Variants of a minibinder against a bacterial CULT domain-containing protein

The target is a CULT domain-containing protein from bacteria.

Target sequence, possibly one domain of the protein: MERTTERGFDLREDRKPEEQTPGRAGVLGEAEGRLLCLACGHPITSLRERISVGGAHQHTFANPAGFVFRIGCFGRAPGCVQAGRPTLEHTWFSGQAWRYALCGGCRTHLGWAFQDVRSGFFGLILDRLLETGGQDPGPSDS

Starting design, a minibinder of 69 residues: NLIEEIEIIEDEERGFIEVAALTKKENYDKVAEYVKEKLREMGYEVTEQLMQIKSGKKAYAVIVGRKKQ

Every structure and every verdict on binding here comes from a prediction of the interface, not from a measurement.

Variant 1 makes the edits F16N and M51L, in the binder's second and third strands. Its reference is the starting design, which cannot be placed reliably on the target, so Phe16 and Met51 have no assignable partners. The modelled interaction gets weaker. The variant's placement is also uncertain, leaving no contacts to explain the result.

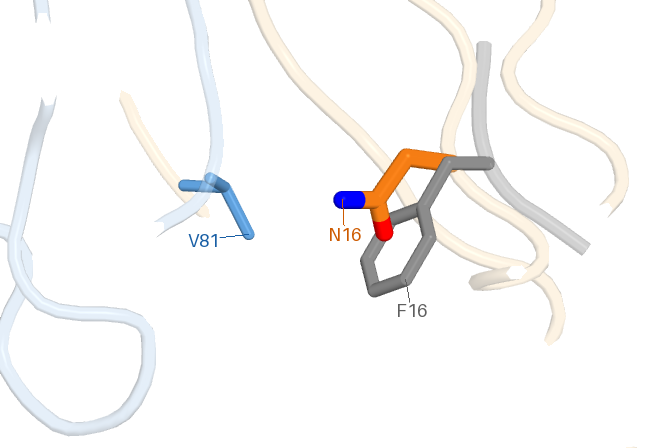
F16N in an overlay near target Val81, with the old side chain in gray, the new one in orange and the target in blue. Here and below, any dashes link polar atoms that lie close in one sampled model; the text follows the consensus of the predictions, so the two can differ.

Variant 2 pairs E18R, a charge reversal in the second strand, with Y60F, which removes a hydroxyl in the fourth. The contacts of both original residues are unknown. This variant is expected to be a weaker binder than the reference. It has no dependable binding geometry either, and the two effects cannot be separated.

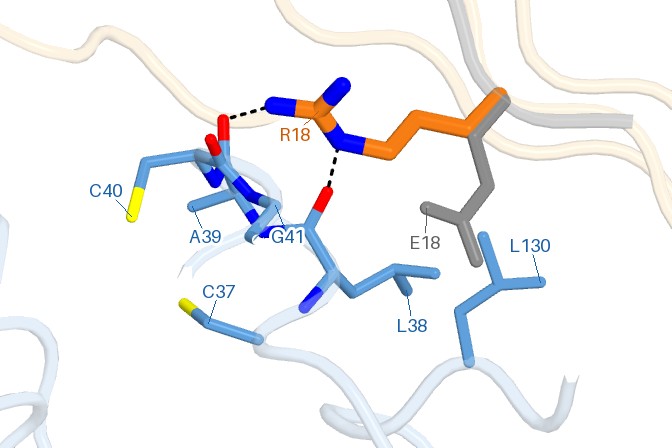
E18R in an overlay with target Cys37 to Gly41 and Leu130.

Variant 3 changes the third strand: E48L trades an acid for a hydrocarbon, and Q52S shortens a polar side chain. Again, the reference shows no trustworthy contacts for either position. The pair is computed to be unfavorable. With the new complex also undefined, the cause stays open.

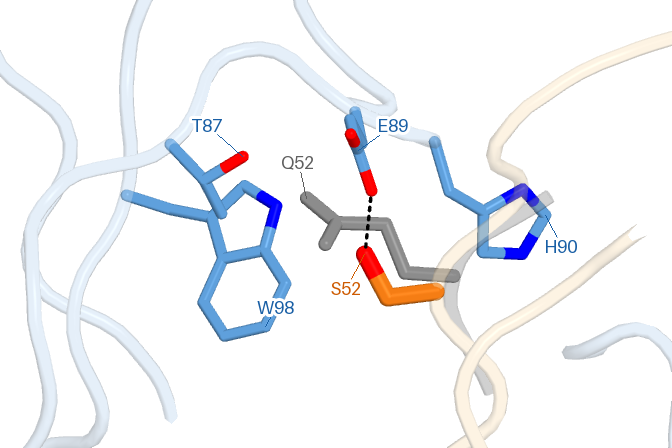
Q52S in an overlay with target Thr87, Glu89, His90 and Trp98.

Variant 4 carries A20N alone, putting a small amide in place of a second-strand alanine whose partners are undetermined. It is predicted to bind far more tightly and becomes the reference. The binder now has a defined position on the target, yet Asn20 only grazes target Gly84. An amide may suit the exposed backbone around a glycine, but so light a contact does not account for so large a gain.

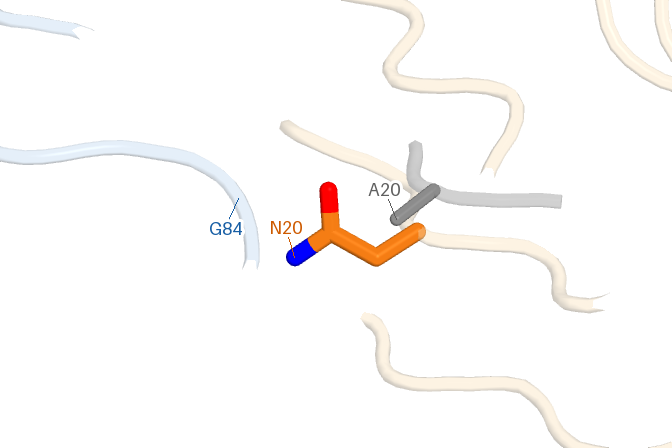
A20N beside target Gly84.

Variant 5 introduces R66M in the fourth strand, where the binder's Arg66 brushes target Cys106. By the model, the result is much less likely to bind than the reference, and its position on the target becomes uncertain. The arginine's charge or its role within the binder may matter, since its marginal target contact explains little.

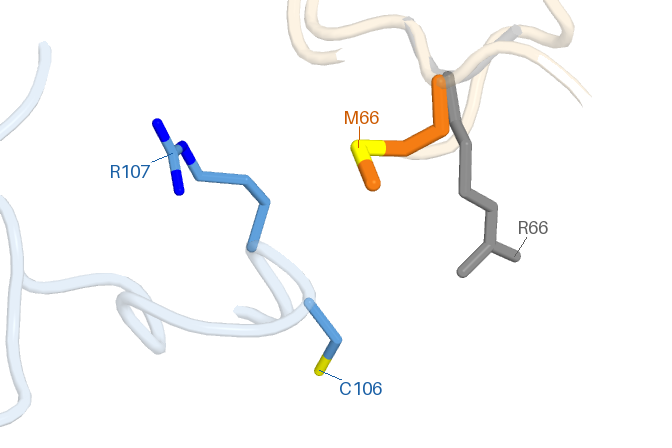
R66M in an overlay with target Cys106 and Arg107.

In variant 6, L50Y replaces a third-strand leucine that rests against target Tyr100. The modelled interaction gets much weaker, and no reliable complex remains. Leucine offers a compact, nonpolar surface to an aromatic ring; a larger, stiffer tyrosine probably cannot fit the same space.

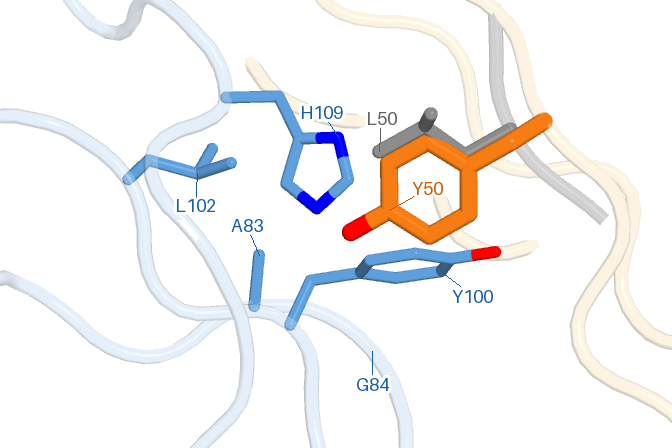
L50Y in an overlay with target residues including Tyr100, Leu102 and His109.

Variant 7 combines L50E and Q52L. In the reference, Leu50 meets target Tyr100, while Gln52 lies against target Gly84, Arg85, Trp98 and Tyr100 and hydrogen-bonds to the Arg85 backbone. The combination is computed to be strongly unfavorable, with no settled placement. One edit brings charge to a nonpolar contact and the other removes a hydrogen-bonding amide, so either could be responsible.

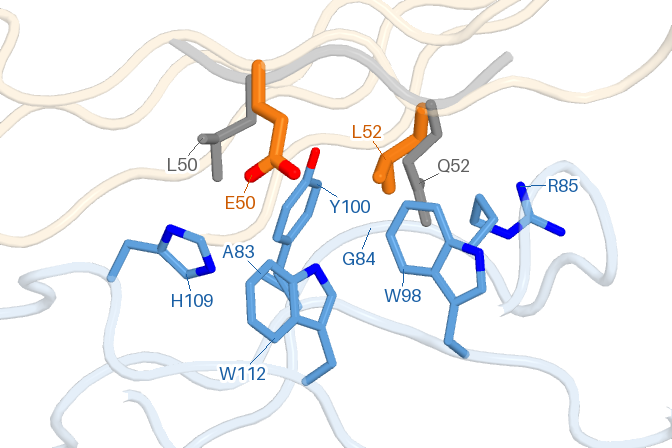
Q52L and L50E in an overlay with target residues including Arg85, Trp98 and Tyr100.

Variant 8 makes the single edit F16R. The binder's Phe16 lies across the target loop formed by Gly105, Cys106 and Arg107. With arginine there, the design is expected to be a much weaker binder, and its contacts can no longer be assigned. Likely reasons are the loss of the ring's flat packing surface and the arrival of a positive charge beside target Arg107.

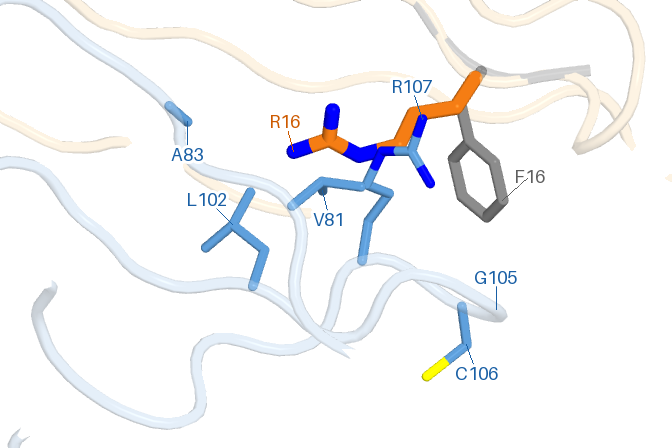
F16R in an overlay with target residues including Gly105, Cys106 and Arg107.

Variant 9 joins D11G to F16A. The binder's Asp11, in the first strand, forms a salt bridge with target Arg107, in the loop that Phe16 covers. The variant is predicted to bind far more weakly and has no clear position on the target. Both side chains that held this loop are cut back, and glycine may also loosen the strand; their separate costs are unknown.

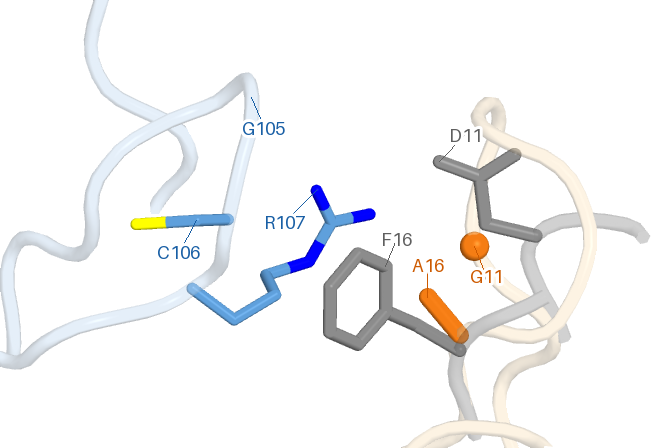
F16A and D11G in an overlay with target Gly105, Cys106 and Arg107.

Variant 10 consists of Q52A, at the glutamine that reaches target Gly84, Arg85, Trp98 and Tyr100. This edit alone makes the modelled interaction much weaker and leaves the complex ill defined. A methyl group can neither span that surface nor hydrogen-bond to the target's Arg85 backbone, which suggests that Gln52 serves as an anchor.

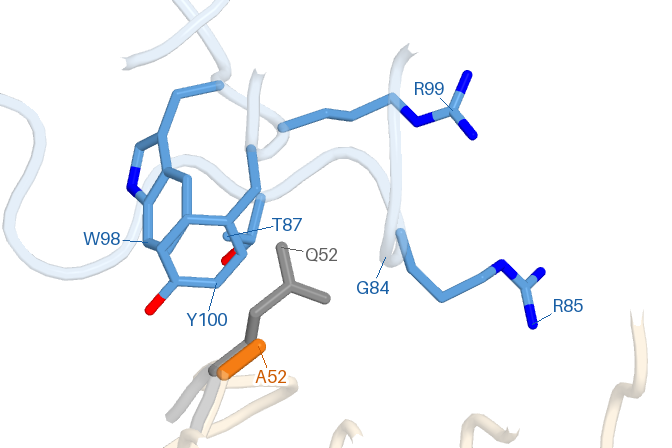
Q52A in an overlay with target residues including Gly84, Arg85, Trp98 and Tyr100.

Variant 11 contains F16T and L50Y, replacing the ring on the target's Gly105 to Arg107 loop and the leucine on target Tyr100. The model finds it much less likely to bind and gives it no dependable placement. L50Y caused a large predicted loss by itself, so all that can be said of Thr16 is that it does not compensate.

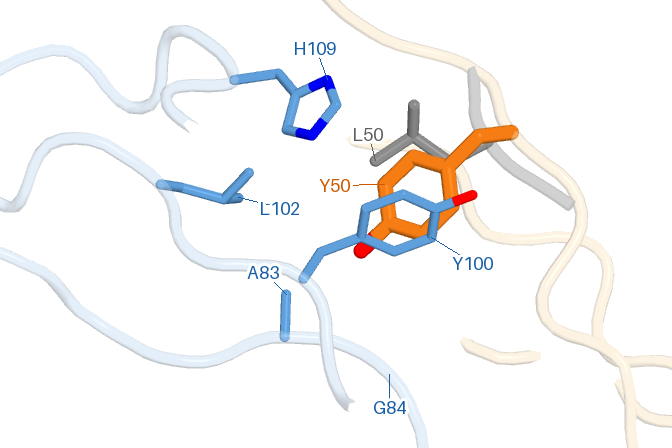
L50Y in an overlay with target Ala83, Gly84, Tyr100, Leu102 and His109.

Variant 12 alters two side chains by one methylene each. D11E lengthens the acid paired with target Arg107, and Q52N shortens the amide bonded to the target's Arg85 backbone. It is predicted to bind more weakly than the reference. Glu11 keeps the salt bridge and Asn52 keeps the hydrogen bond, but the packing at position 52 disappears, as does that of binder Val62 against target Gly84. Although the edits are not separated, this suggests that glutamine's length matters as well as its amide.

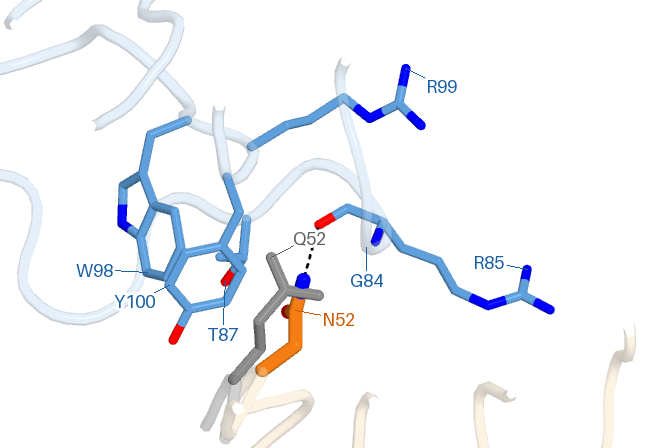
Q52N among target residues including Gly84, Arg85, Trp98 and Tyr100.

Variant 13 brings together E7Q, in the first strand, and N20Y. The binder's Glu7 and Asn20 make only glancing contact with target Arg85 and Gly84, respectively. Together the edits are computed to be highly unfavorable, and the binding geometry becomes unreliable. Neutralizing Glu7 may remove an attraction to the arginine, or tyrosine may be too bulky beside the target backbone.

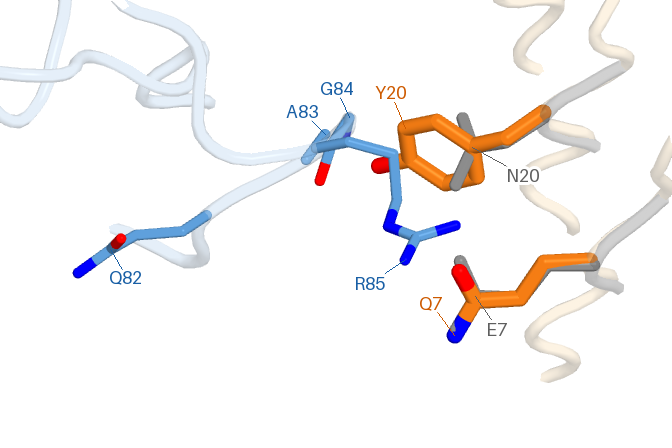
E7Q and N20Y in an overlay with target Gln82 to Arg85.

In variant 14, T47V swaps a hydroxyl for a methyl on a third-strand residue with no consistent target partner. The modelled interaction gets stronger, and this design, with A20N and T47V, becomes the reference. Val47 just reaches target Cys106 and Arg107, the binder shifts, and its Gln52 gains packing against target Thr87. The benefit may come more from this adjusted seating than from the valine's own contacts.

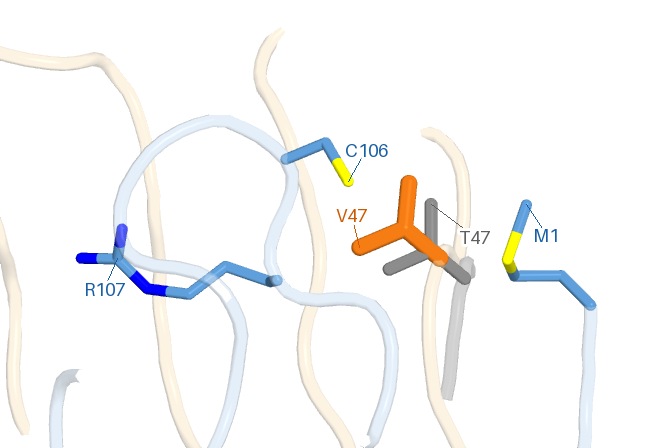
T47V with target Met1, Cys106 and Arg107.

Variant 15 applies E48Y and K54R to the third strand. In the reference, Glu48 hydrogen-bonds to the backbone of target His109, and Lys54 lightly contacts target Glu89. The design is expected to be a far weaker binder, with contacts too uncertain to describe. Losing the carboxylate's hydrogen bond seems a likelier cause than exchanging one basic residue for another, but neither edit is tested alone.

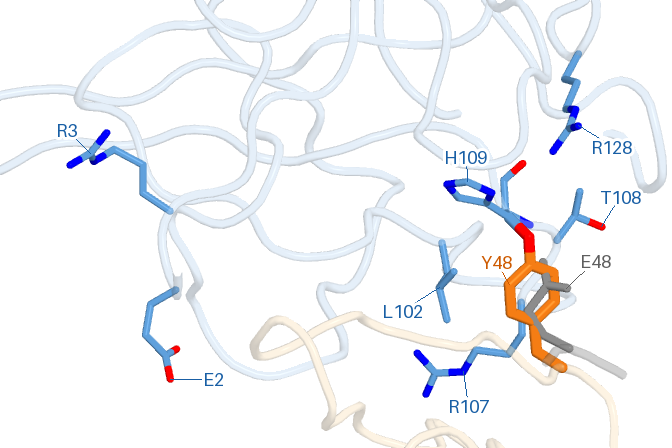
E48Y with target residues including Arg107, Thr108 and His109.

Variant 16 has R14N and Q49N. The binder's Arg14, in a loop, skims target Gly104, while Gln49, in the third strand, has no persistent contact. By the model, this variant is more likely to bind, and both edits are carried into the new reference. The binder shifts on the target, but neither asparagine makes a lasting contact. Removing a positive charge near the target's Arg107 loop might help, though the contacts do not explain the gain.

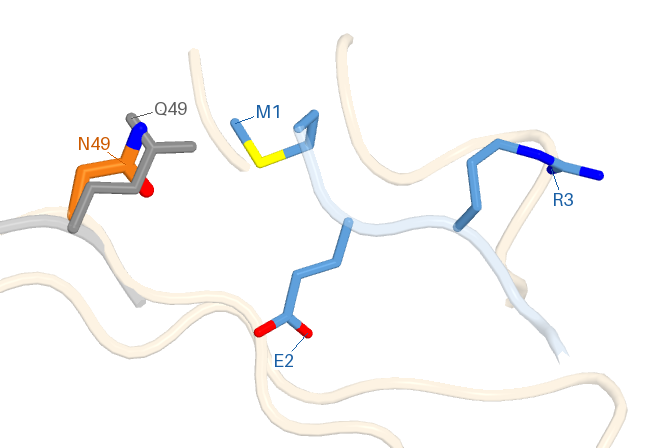
Q49N with target Met1, Glu2 and Arg3.

Variant 17 makes the edit L50V, at a leucine that now touches both Tyr100 and His109 of the target. It is predicted to bind much more weakly, and the complex loses its defined arrangement. Valine is nonpolar too, but shorter and branched closer to the backbone. Taken with the tyrosine result, this suggests that the site selects for leucine's reach and shape as well as its hydrophobicity.

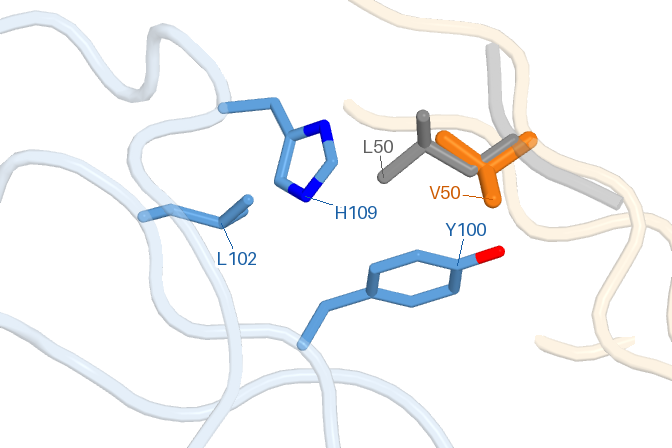
L50V in an overlay with target Tyr100, Leu102 and His109.

Variant 18 couples E18D with L50Y. The binder's Glu18 lies against target Ala83 and hydrogen-bonds to the Gly84 backbone, and Leu50 sits on target Tyr100 and His109. The modelled interaction becomes far weaker, with no trustworthy contacts. Aspartate may be too short for the hydrogen bond, but L50Y could account for the result alone, given its effect on an earlier reference.

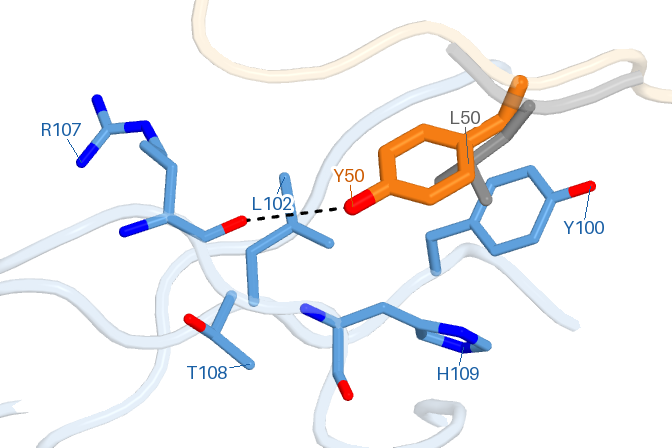
L50Y with target Tyr100, Leu102, Arg107, Thr108 and His109.

Variant 19 combines V47K and V64I. The binder's Val47 is at the edge of contact with target Cys106 and Arg107, and Val64, in the fourth strand, presses against that arginine. The pair is computed to be favorable and is kept. Ile64 retains the Arg107 contact and adds target Leu102, while Lys47 only brushes target Cys106. The binder shifts again, and its Glu48 gains packing against target Thr108. Isoleucine's extra carbon plausibly fills a nonpolar gap, but neither edit can be credited separately.

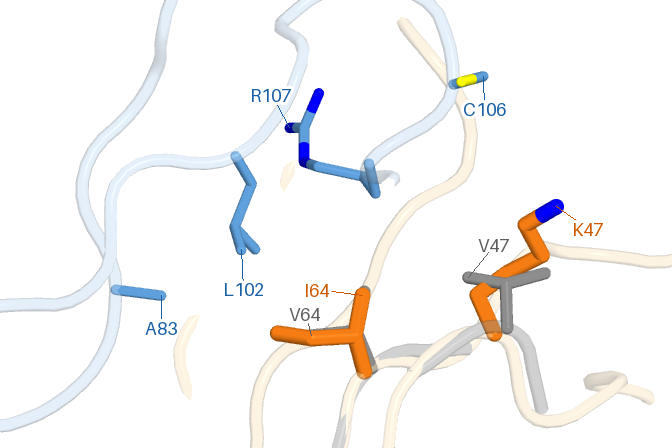
V64I and V47K with target Ala83, Leu102, Cys106 and Arg107.

Variant 19 ranks highest in the series and is predicted to bind far more tightly than the starting design, through a confidently modelled interface. It differs from the start by R14N, A20N, T47K, Q49N and V64I.

Final sequence: NLIEEIEIIEDEENGFIEVNALTKKENYDKVAEYVKEKLREMGYEVKENLMQIKSGKKAYAVIIGRKKQ

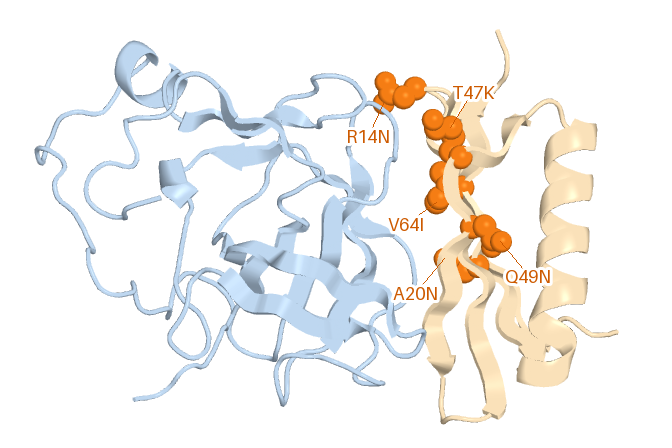
The final complex, with the target in pale blue, the binder in pale orange and the side chains that differ from the start as orange spheres.

The predictions favor a binder whose third strand fits closely against the target's aromatic residues. Position 50 calls for leucine, against target Tyr100 and His109. Position 52 calls for glutamine, long enough to pack on target Trp98 and Tyr100 while bonding to the Arg85 backbone. Alongside them, binder Glu48 bonds to the backbone of target His109, the backbone of binder Met51 bonds to target Tyr100, and binder Ile53 covers target Pro64 and His90.

Two target arginines are each met by acidic and aromatic side chains. Target Arg85 forms salt bridges with binder Glu5 and Glu7 and both packs and hydrogen-bonds with binder Tyr60. Target Arg107 pairs with binder Asp11 and is flanked by binder Phe16 and the nonpolar Ile64. At target Gly84, binder Glu18 supplies a hydrogen bond and binder Val62 supplies packing. The predictions also strongly favor asparagine over alanine at binder position 20 and arginine over methionine at 66, for reasons the contacts leave unclear.

On single-edit evidence, the model advises against tyrosine or valine at binder position 50, alanine at 52 and arginine at 16. Replacing the acids at 7, 11, 18 or 48 also accompanies predicted losses, though always alongside another edit. The predicted gains come with the central side chains left intact, from edits at positions with little target contact and, in one pair, a modest enlargement of a nonpolar residue.